The binder covered a broad face of the self-incompatibility protein S1-like from Cornus florida, made of β-strands and their neighbouring loops. This surface mixed hydrophobic side chains with acidic and basic ones. All structures and outcomes here came from model predictions, and experiments might show different effects on binding.

Target sequence: MNELLLVESIVIARVQVLMINDIPDLTPVTFHCQSQGRDLGVRNVPTNGPVEWYMDIYNTKNEAAYCDLRYRDLHGSLDIYETKRDYRTGRCRNNQCLWSVRKDGLYLYNKKADIYEFQFGWEVNQ

Starting binder: QLSKKDAKLIIKNLKRFLKARNVPKKTQKRILKKQRNNPKKVDRLSPAMLDEYEYRKEHPDLFPSSSSSSAFGFLTEEEVREILRRRRRRQ

A model of the two together, with the target as the first chain:
């Protein structure tokens, strides 16, 4: 019997993206993110404030989230999350991608090493 | 402008948020220390807490169910209402 195997698209995990504005001044960071193609809107986040949302991760997909960030005359544009890069490699352990937004760039928490690792440097707006 | 009572509420809620997300303890200590040392006359975090409350109401699919005891908001509805009441009285 030759039948196509029906591959069910099921949720295999729920991953939190959590970003904290770690810059110690009063000027907010502007976050404009898209998660799986959905525009999450513009958020202006003060020091110590978080941005978070949750993503359902499917066995059949490579989910992604993209963010544009702005702080003063600096900006950054990056894939803040991707299932192949972050979930399947264990880069975002315990279903959490924890980012620290700092004056010199963006850092991702490495749970195994218990350190924040530099990922992305700001670019200057012209 | 920020009362001592409101400053304590903000720190209590920030601590609760960070703990509920299992944020590393060293990170929690760093953030809470910065918040305690924030100038009292400039309160940017309270408006952000209100914006976050409204954001979650408009995007329930992006967050755990609000009916679950494990759902973790930044502020409860009661805390938001209390902040709003105090701001109206000071105006």
């Amino acid at each position: 019997m030759n039948e196509l195997l029906l591959v069910e698209s099921i949720v295999i995990a729920r991953v939190q993206v959590l970003m904290i504005n770690d810059i110690p001044d009063l000027t907010p960071v502007t976050f404009h993110c898209q998660s799986q193609g959905r525009d999450l809107g513009v958020r202006n986040v003060p020091t110590n404030g978080p941005v978070e949302w949750y993503m359902d991760i499917y066995n059949t997909k490579n989910e992604a989230a993209y963010c544009d960030l702005r702080y003063r005359d600096l900006h950054g544009s990056l894939d803040i999350y991707e299932t192949k890069r972050d979930y399947r490699t264990g880069r975002c352990r315990n279903n959490q991608c924890l980012w620290s937004v700092r004056k010199d760039g963006l850092y991702l928490y490495n749970k195994k090493a218990d350190i924040y690792e530099f990922q992305f440097g700001w670019e200057v707006n012209q | 402008q920020l009362s001592k009572k409101d400053a304590k509420l903000i720190i209590k809620n920030l601590k609760r948020f960070l703990k509920a997300r299992n944020v590393p303890k060293k990170t929690q200590k760093r953030i809470l220390k910065k918040q305690r040392n924030n100038p009292k006359k400039v309160d940017r975090l309270s408006p952000a807490m209100l914006d976050e409350y409204e954001y979650r109401k408009e995007h329930p699919d992006l967050f755990p169910s609000s009916s679950s005891s494990s759902a973790f908001g930044f502020l409860t509805e009661e805390e938001v209402r209390e902040i709003l009441r105090r701001r109206r009285r000071r105006q």

The 91-residue binder met this face with three helices and a long loop. Phe17 and Arg21 of its first helix lay against the target's Leu18, its second helix reached the target's Asp22 and Asn48, and its third passed the target's Pro46 and Arg43. The loop then ran alongside the target's Arg38 and Tyr54.

Each mutant carried one or more swaps in the binder and was compared with the current lead, the best design up to that point.

## Mutant 1: T27Q

T27Q, in the second helix, was expected to hurt binding badly. The binder's Thr27 had hydrogen-bonded to the target's Tyr116. Glutamine kept that bond, leaned against the ring and added a hydrogen bond to the target's Asp22. These gains did not explain the outcome, although a longer, more flexible side chain may have been costly to hold in place. The starting design remained the current lead.

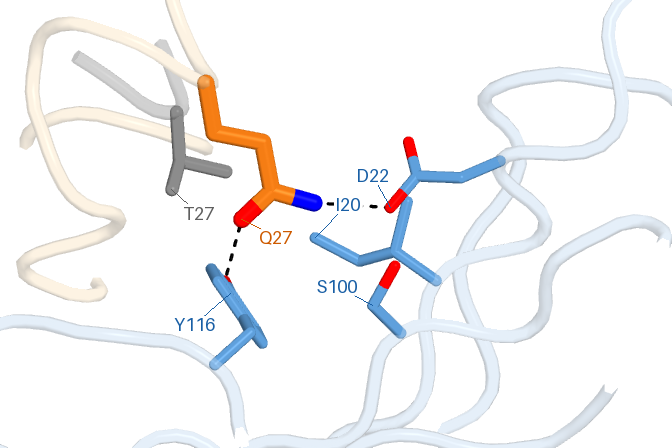
T27Q near the target's Ile20, Asp22, Ser100 and Tyr116, with the old side chain gray, the new one orange and target residues blue. Each close-up shows one of several predicted models, with close polar atoms joined by dashes; the discussion ignores those that don't recur across predictions.

## Mutant 2: S70A

S70A, in the long loop, was also expected to hurt badly. Neither serine nor alanine made steady contact with the target. Elsewhere, the binder's Lys26 gained a salt bridge to the target's Asp114, but the binder's Leu62 and Phe63 lost their hold on the target's Tyr54. Removing the hydroxyl may have altered the loop's shape, an indirect effect at most. The swap was dropped.

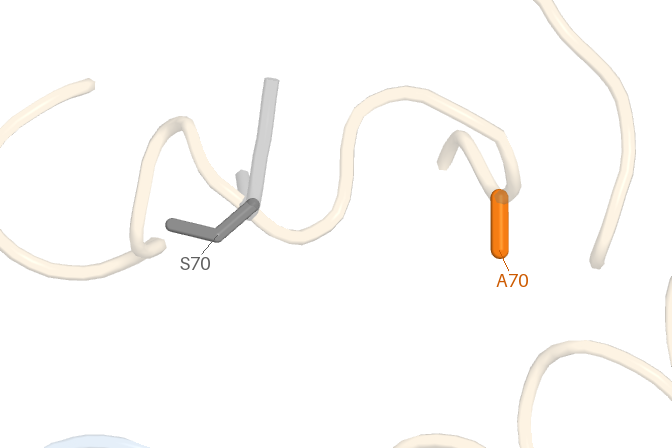
S70A, with the old binder overlaid on the new pose and no target residue near enough to draw.

## Mutant 3: K41Y

K41Y, in the third helix, was expected to help. The binder's Lys41 had made no lasting contact. Tyrosine settled against the target's Pro24, Leu26 and Thr47, and hydrogen-bonded to the backbone of Pro24 and Asp25. Its ring and hydroxyl probably suited a loop that offered both nonpolar side chains and exposed backbone. This mutant became the current lead.

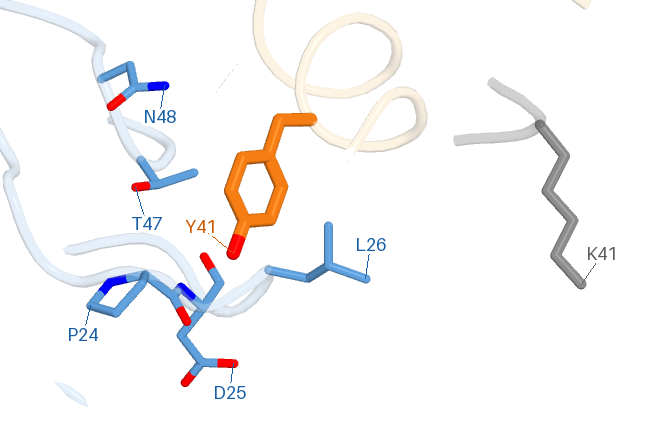
K41Y beside the target's Pro24, Asp25, Leu26, Thr47 and Asn48, with the old binder overlaid on the new pose.

## Mutant 4: L14E

With L14E, in the first helix, binding was expected to suffer greatly. The binder's Leu14 had only grazed the target's Asn48. The mutant could not be placed reliably on the target, so its contacts were unknown. One possibility was that a charge disturbed the hydrophobic packing supporting the helix. Leucine stayed.

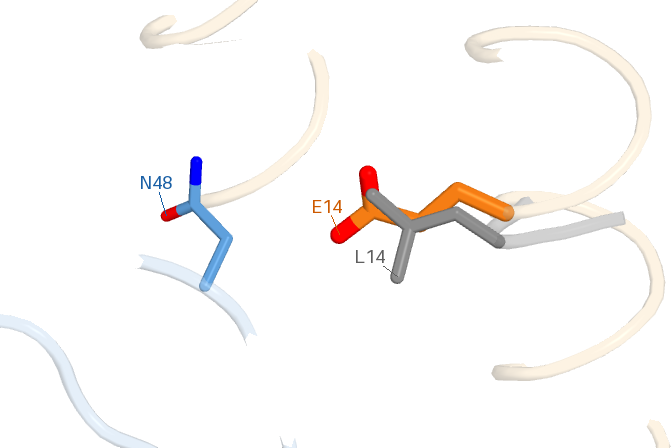
L14E with the target's Asn48.

## Mutant 5: L62E

The loop swap L62E was expected to hurt severely. The binder's Leu62 had rested against the target's Arg38 and Leu40 while forming a backbone-to-backbone hydrogen bond with Tyr54. Glutamate lost all of this, making only a backbone hydrogen bond with Arg38 and no salt bridge. The site seemed to favor a nonpolar partner despite the nearby positive charge, and the current lead was kept.

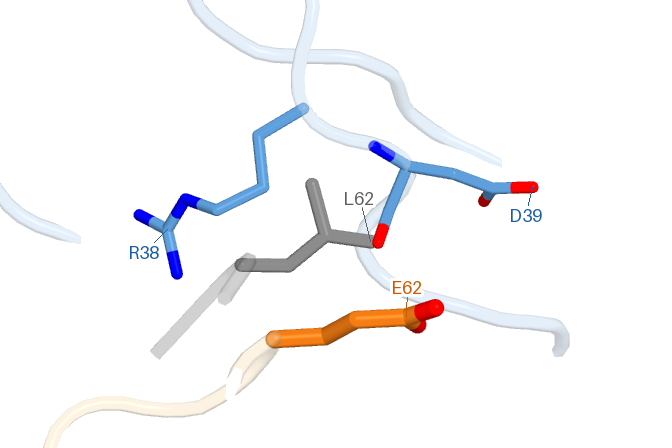
L62E near the target's Arg38 and Asp39, with the old binder overlaid on the new pose.

## Mutant 6: F17Y+Y55T+F63V

Together, F17Y+Y55T+F63V were expected to hurt a great deal. In the first helix, Tyr17 kept the target's Pro50 and hydrogen-bonded to its Glu52, but lost Leu18. In the third, Thr55 still met the target's Arg43 but lacked tyrosine's bond to the Leu40 backbone. In the loop, Val63 merely brushed the target's Arg14 and Tyr54, whereas phenylalanine had lain against Glu52 and Tyr54. Any of these losses could have mattered, and none of the swaps was retained.

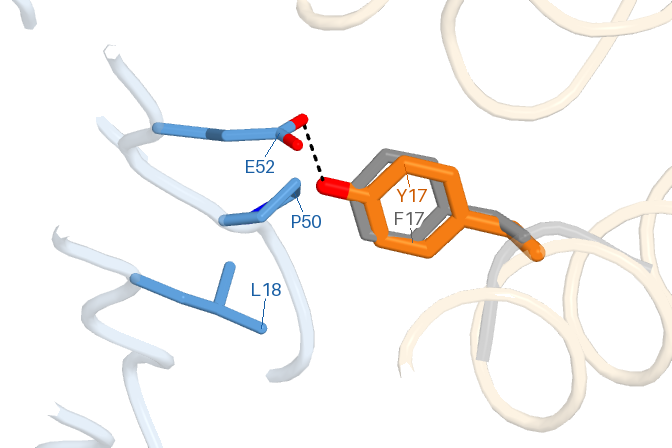
F17Y with the target's Leu18, Pro50 and Glu52.

## Mutant 7: Y55S

On its own, Y55S was expected to hurt badly. The binder's Tyr55 had lain along the target's Arg43 and hydrogen-bonded to the backbone of Leu40. Serine only skimmed Leu40, and the same helix lost contact with the target's Pro46. Like threonine before it, serine offered a hydroxyl without the ring, suggesting that tyrosine's reach and flat surface were what counted. The current lead stood.

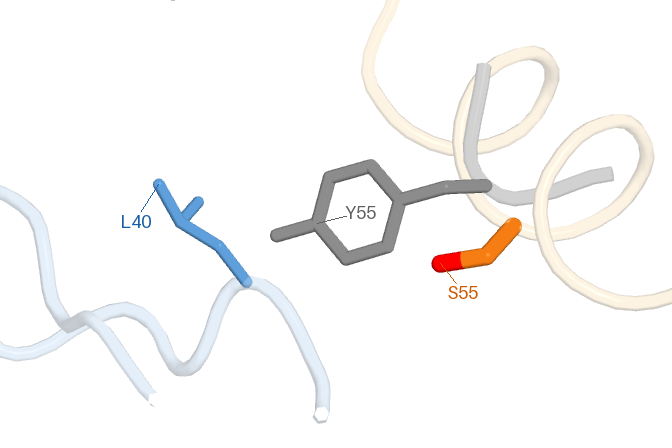
Y55S near the target's Leu40, with the old binder overlaid on the new pose.

## Mutant 8: D61L

D61L, in the loop, was expected to hurt. The binder's Asp61 had formed a salt bridge with the target's Arg38 and a backbone hydrogen bond with Arg14. Leucine made neither and hardly reached Arg38. An acid probably suited this spot between arginines better, and gains elsewhere did not compensate. Aspartate was kept.

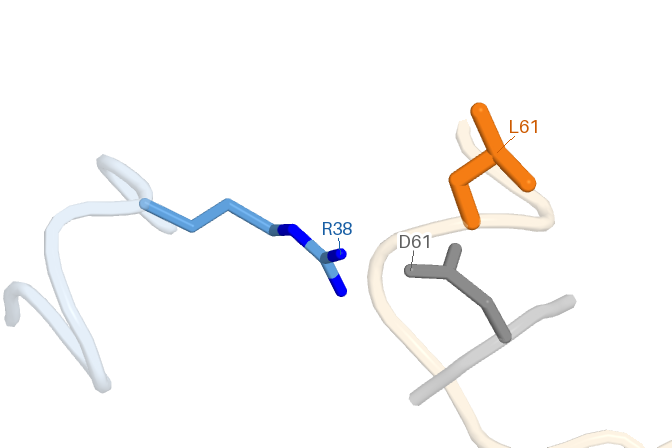
D61L with the target's Arg38.

## Mutant 9: L62V

The conservative swap L62V was expected to hurt too, though less than glutamate had. The binder's Val62 preserved the packing against the target's Arg38 and Leu40, but the backbone hydrogen bond with Tyr54 disappeared. A shorter, β-branched side chain may have shifted the loop out of line with that strand. Being hydrophobic was apparently not enough, and leucine remained.

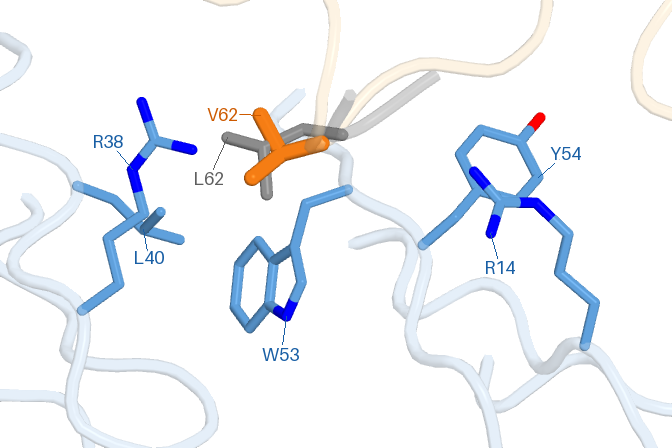
L62V among the target's Arg14, Arg38, Leu40, Trp53 and Tyr54.

## Mutant 10: R56G+D61G+P64A

R56G+D61G+P64A was expected to hurt heavily. Gly56, in the third helix, gave up a salt bridge to the target's Glu52. In the loop, Gly61 lost the interactions with the target's Arg38 and Arg14, and Ala64 scarcely met the target's Tyr54, where proline had packed. Adding glycines and removing a proline may also have loosened the backbone. Blame could not be divided among the swaps, and all were discarded.

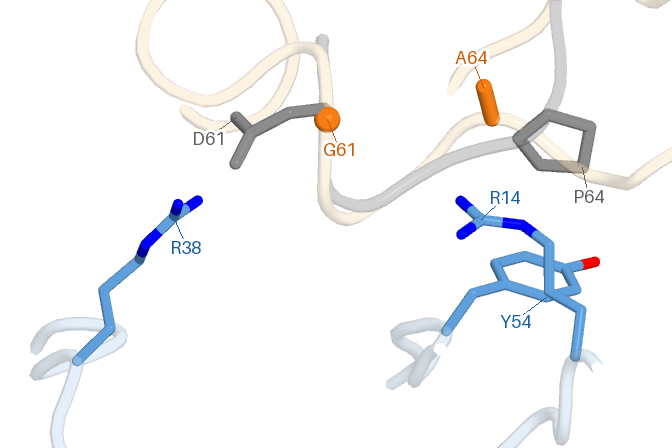
P64A and D61G near the target's Arg14, Arg38 and Tyr54.

## Mutant 11: F74V

F74V was expected to make little difference. The binder's Phe74, in the loop, had touched the target's Pro50, while valine made no stable contact. That ring therefore seemed dispensable, perhaps because the binder's Phe17 also covered Pro50. With nothing gained, the current lead was unchanged.

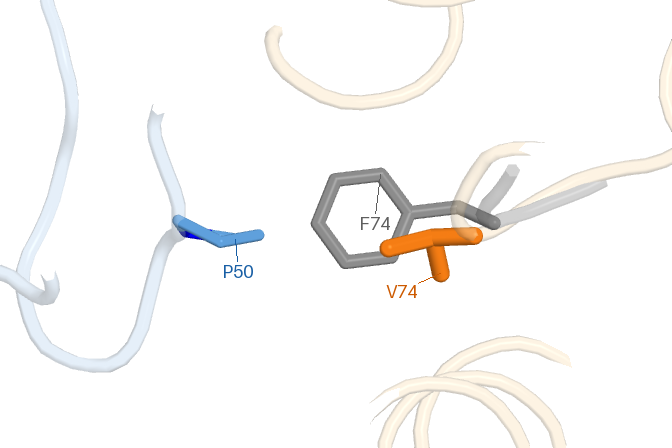
F74V with the target's Pro50.

## Mutant 12: K34M

K34M, in the second helix, was expected to leave binding about the same. The binder's Lys34 had formed a salt bridge and a backbone hydrogen bond with the target's Asp22, and had also hydrogen-bonded to Asn48. Methionine traded these for packing against the target's Pro24, while the binder's Gln35 engaged Thr47 and Asn48. The gains may have balanced the losses. Lysine was retained.

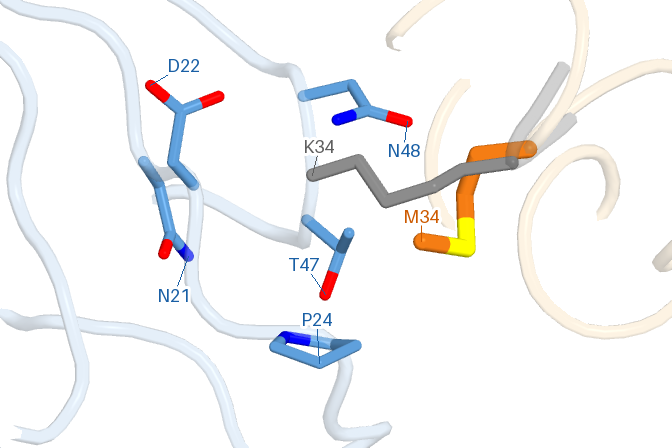
K34M among the target's Asn21, Asp22, Pro24, Thr47 and Asn48.

## Mutant 13: L14F+A48I+L62W

A large setback was expected from L14F+A48I+L62W. The binder's Phe14 gained contact with the target's Asn48 and Pro50, Ile48 met the target's Pro46 as alanine had, and Trp62 kept leucine's interactions with the target's Arg38, Leu40 and Tyr54. Apart from a lost hydrogen bond between the binder's Lys34 and the target's Asn48, the contacts offered little explanation. Crowding by the larger side chains was possible. The set was not carried forward.

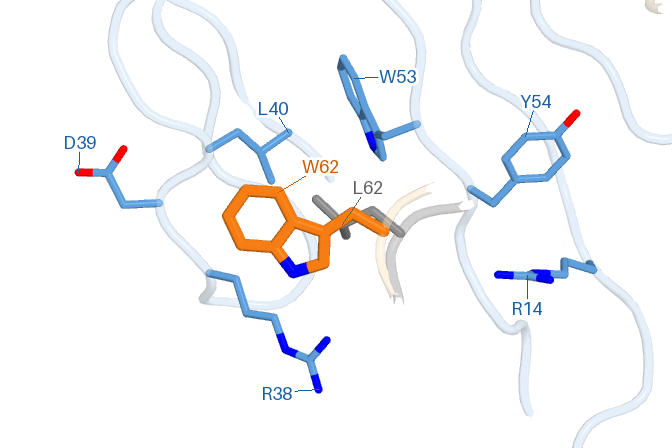
L62W among the target's Arg14, Arg38, Asp39, Leu40, Trp53 and Tyr54.

## Mutant 14: F17A+K34H+R44W

F17A+K34H+R44W was expected to hurt sharply. The binder's Ala17 lost the ring's contacts with the target's Leu18, Pro50 and Glu52. His34 left the target's Asp22 but met Pro24 and still bonded to Asn48, while Trp44 lay against the target's Pro46 as arginine had. Since methionine had been tolerated at position 34, losing Phe17 was a plausible cause, though it was never tested alone. The current lead held.

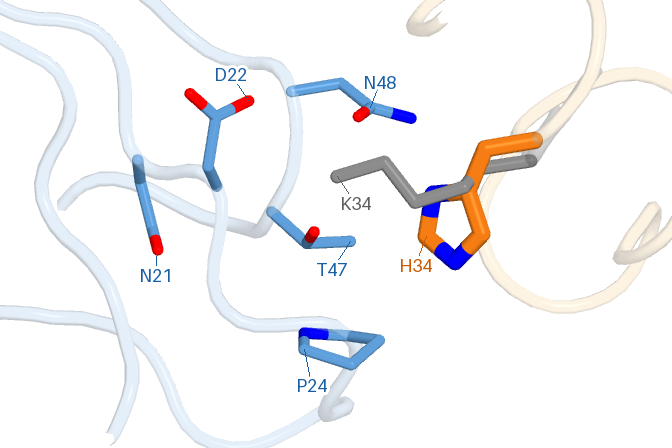
K34H among the target's Asn21, Asp22, Pro24, Thr47 and Asn48.

## Mutant 15: L18I

L18I, in the first helix, was expected to hurt badly. The binder's Leu18 had made only glancing contact with the target's Ile20, and the mutant had no trustworthy pose from which to read a cause. Isoleucine branches closer to the backbone and might have upset the helix or its packing. It was not adopted.

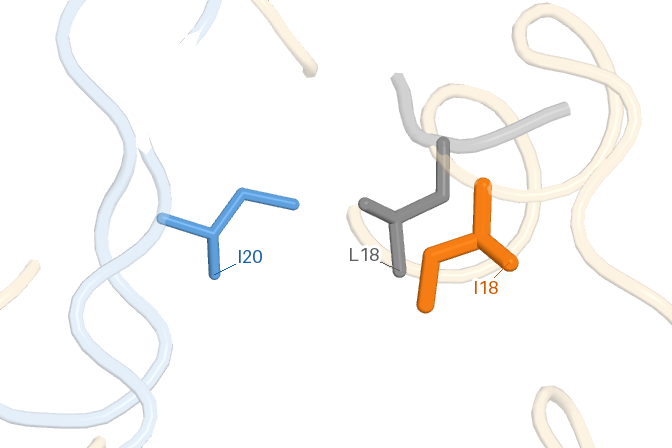
L18I near the target's Ile20, with the mutant overlaid on the earlier design's pose.

## Mutant 16: Q35L+S67A+A71Y

Q35L+S67A+A71Y was expected to help. In the second helix, Leu35 nestled against the target's Asn48, which glutamine had only brushed. Loop positions 67 and 71 made no steady contact before or after. Elsewhere, the binder's Phe72 reached the target's Pro50, its Lys40 met the target's Leu26, and its Glu52 formed a salt bridge with the target's Arg43. Better packing or a repositioned loop could have been responsible, so no single swap earned the credit. All three entered the current lead.

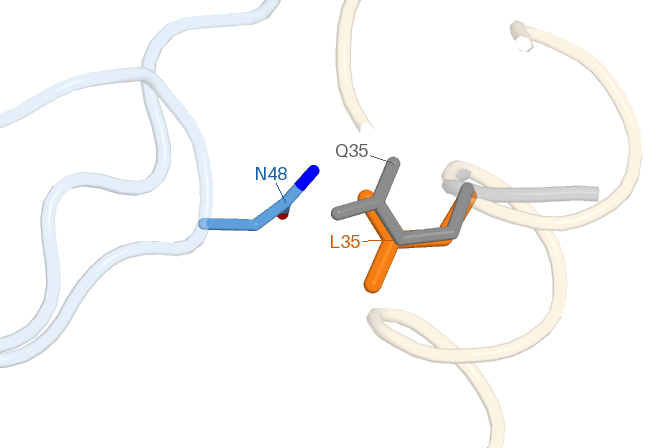
Q35L with the target's Asn48.

## Mutant 17: S65I

No appreciable change was expected from S65I. Neither serine nor isoleucine at this position in the binder's loop engaged the target steadily, so the added hydrophobic surface apparently found no partner. The swap was left out.

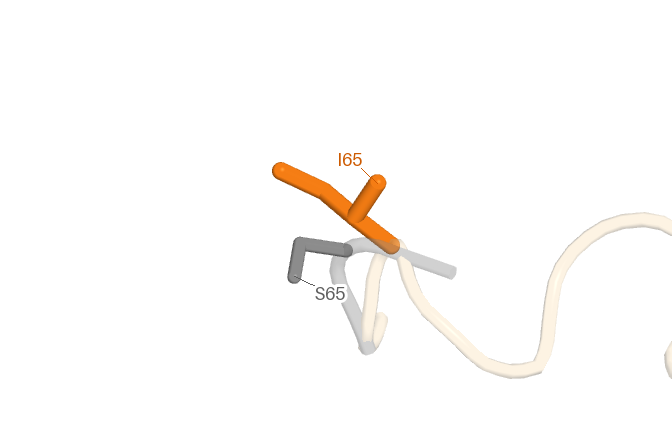
S65I, with no target residue near enough to draw.

## The final design and its interface

The best design overall was mutant 16, which carried Q35L+K41Y+S67A+A71Y. It was predicted to bind far better than the starting design, and its interface was modelled with confidence.

Final binder: QLSKKDAKLIIKNLKRFLKARNVPKKTQKRILKKLRNNPKYVDRLSPAMLDEYEYRKEHPDLFPSSASSSYFGFLTEEEVREILRRRRRRQ

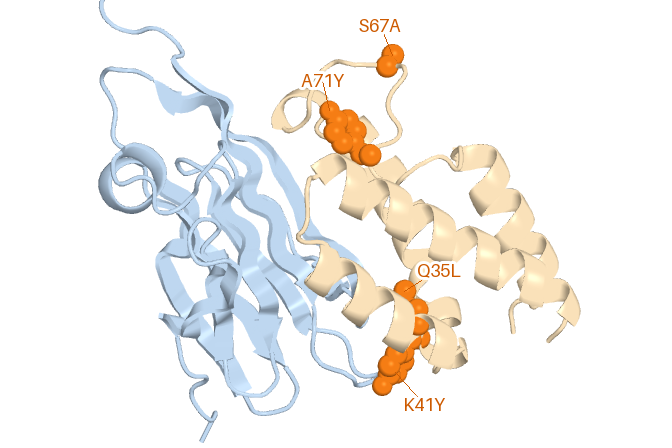
The final complex, with the target pale blue, the binder pale orange and side chains that differ from the start shown as orange spheres.

The predictions favored tyrosines at binder positions 41 and 55, each combining ring packing with a hydrogen bond to the target's backbone, at Pro24 and Leu40 respectively. In the loop, they favored an acid at position 61 facing the target's Arg38, and leucine at 62, whose backbone paired with the target's Tyr54. Small threonine was preferred to glutamine at position 27, beside the target's Tyr116.

Support was less direct for the binder's Phe17 over the target's Leu18 and Pro50, Leu35 against Asn48, Arg56 by Glu52, and Phe63 and Pro64 against Tyr54, because these changed only in combinations. Binder positions 34, 65 and 74 tolerated the single swaps tried.

The predictions argued against shrinking the binder's Tyr55, removing the charge at 61, or placing glutamate or valine at 62. They also favored keeping its Leu14, Leu18 and Ser70, which had little or no contact with the target but may have held the binder in the shape this surface required.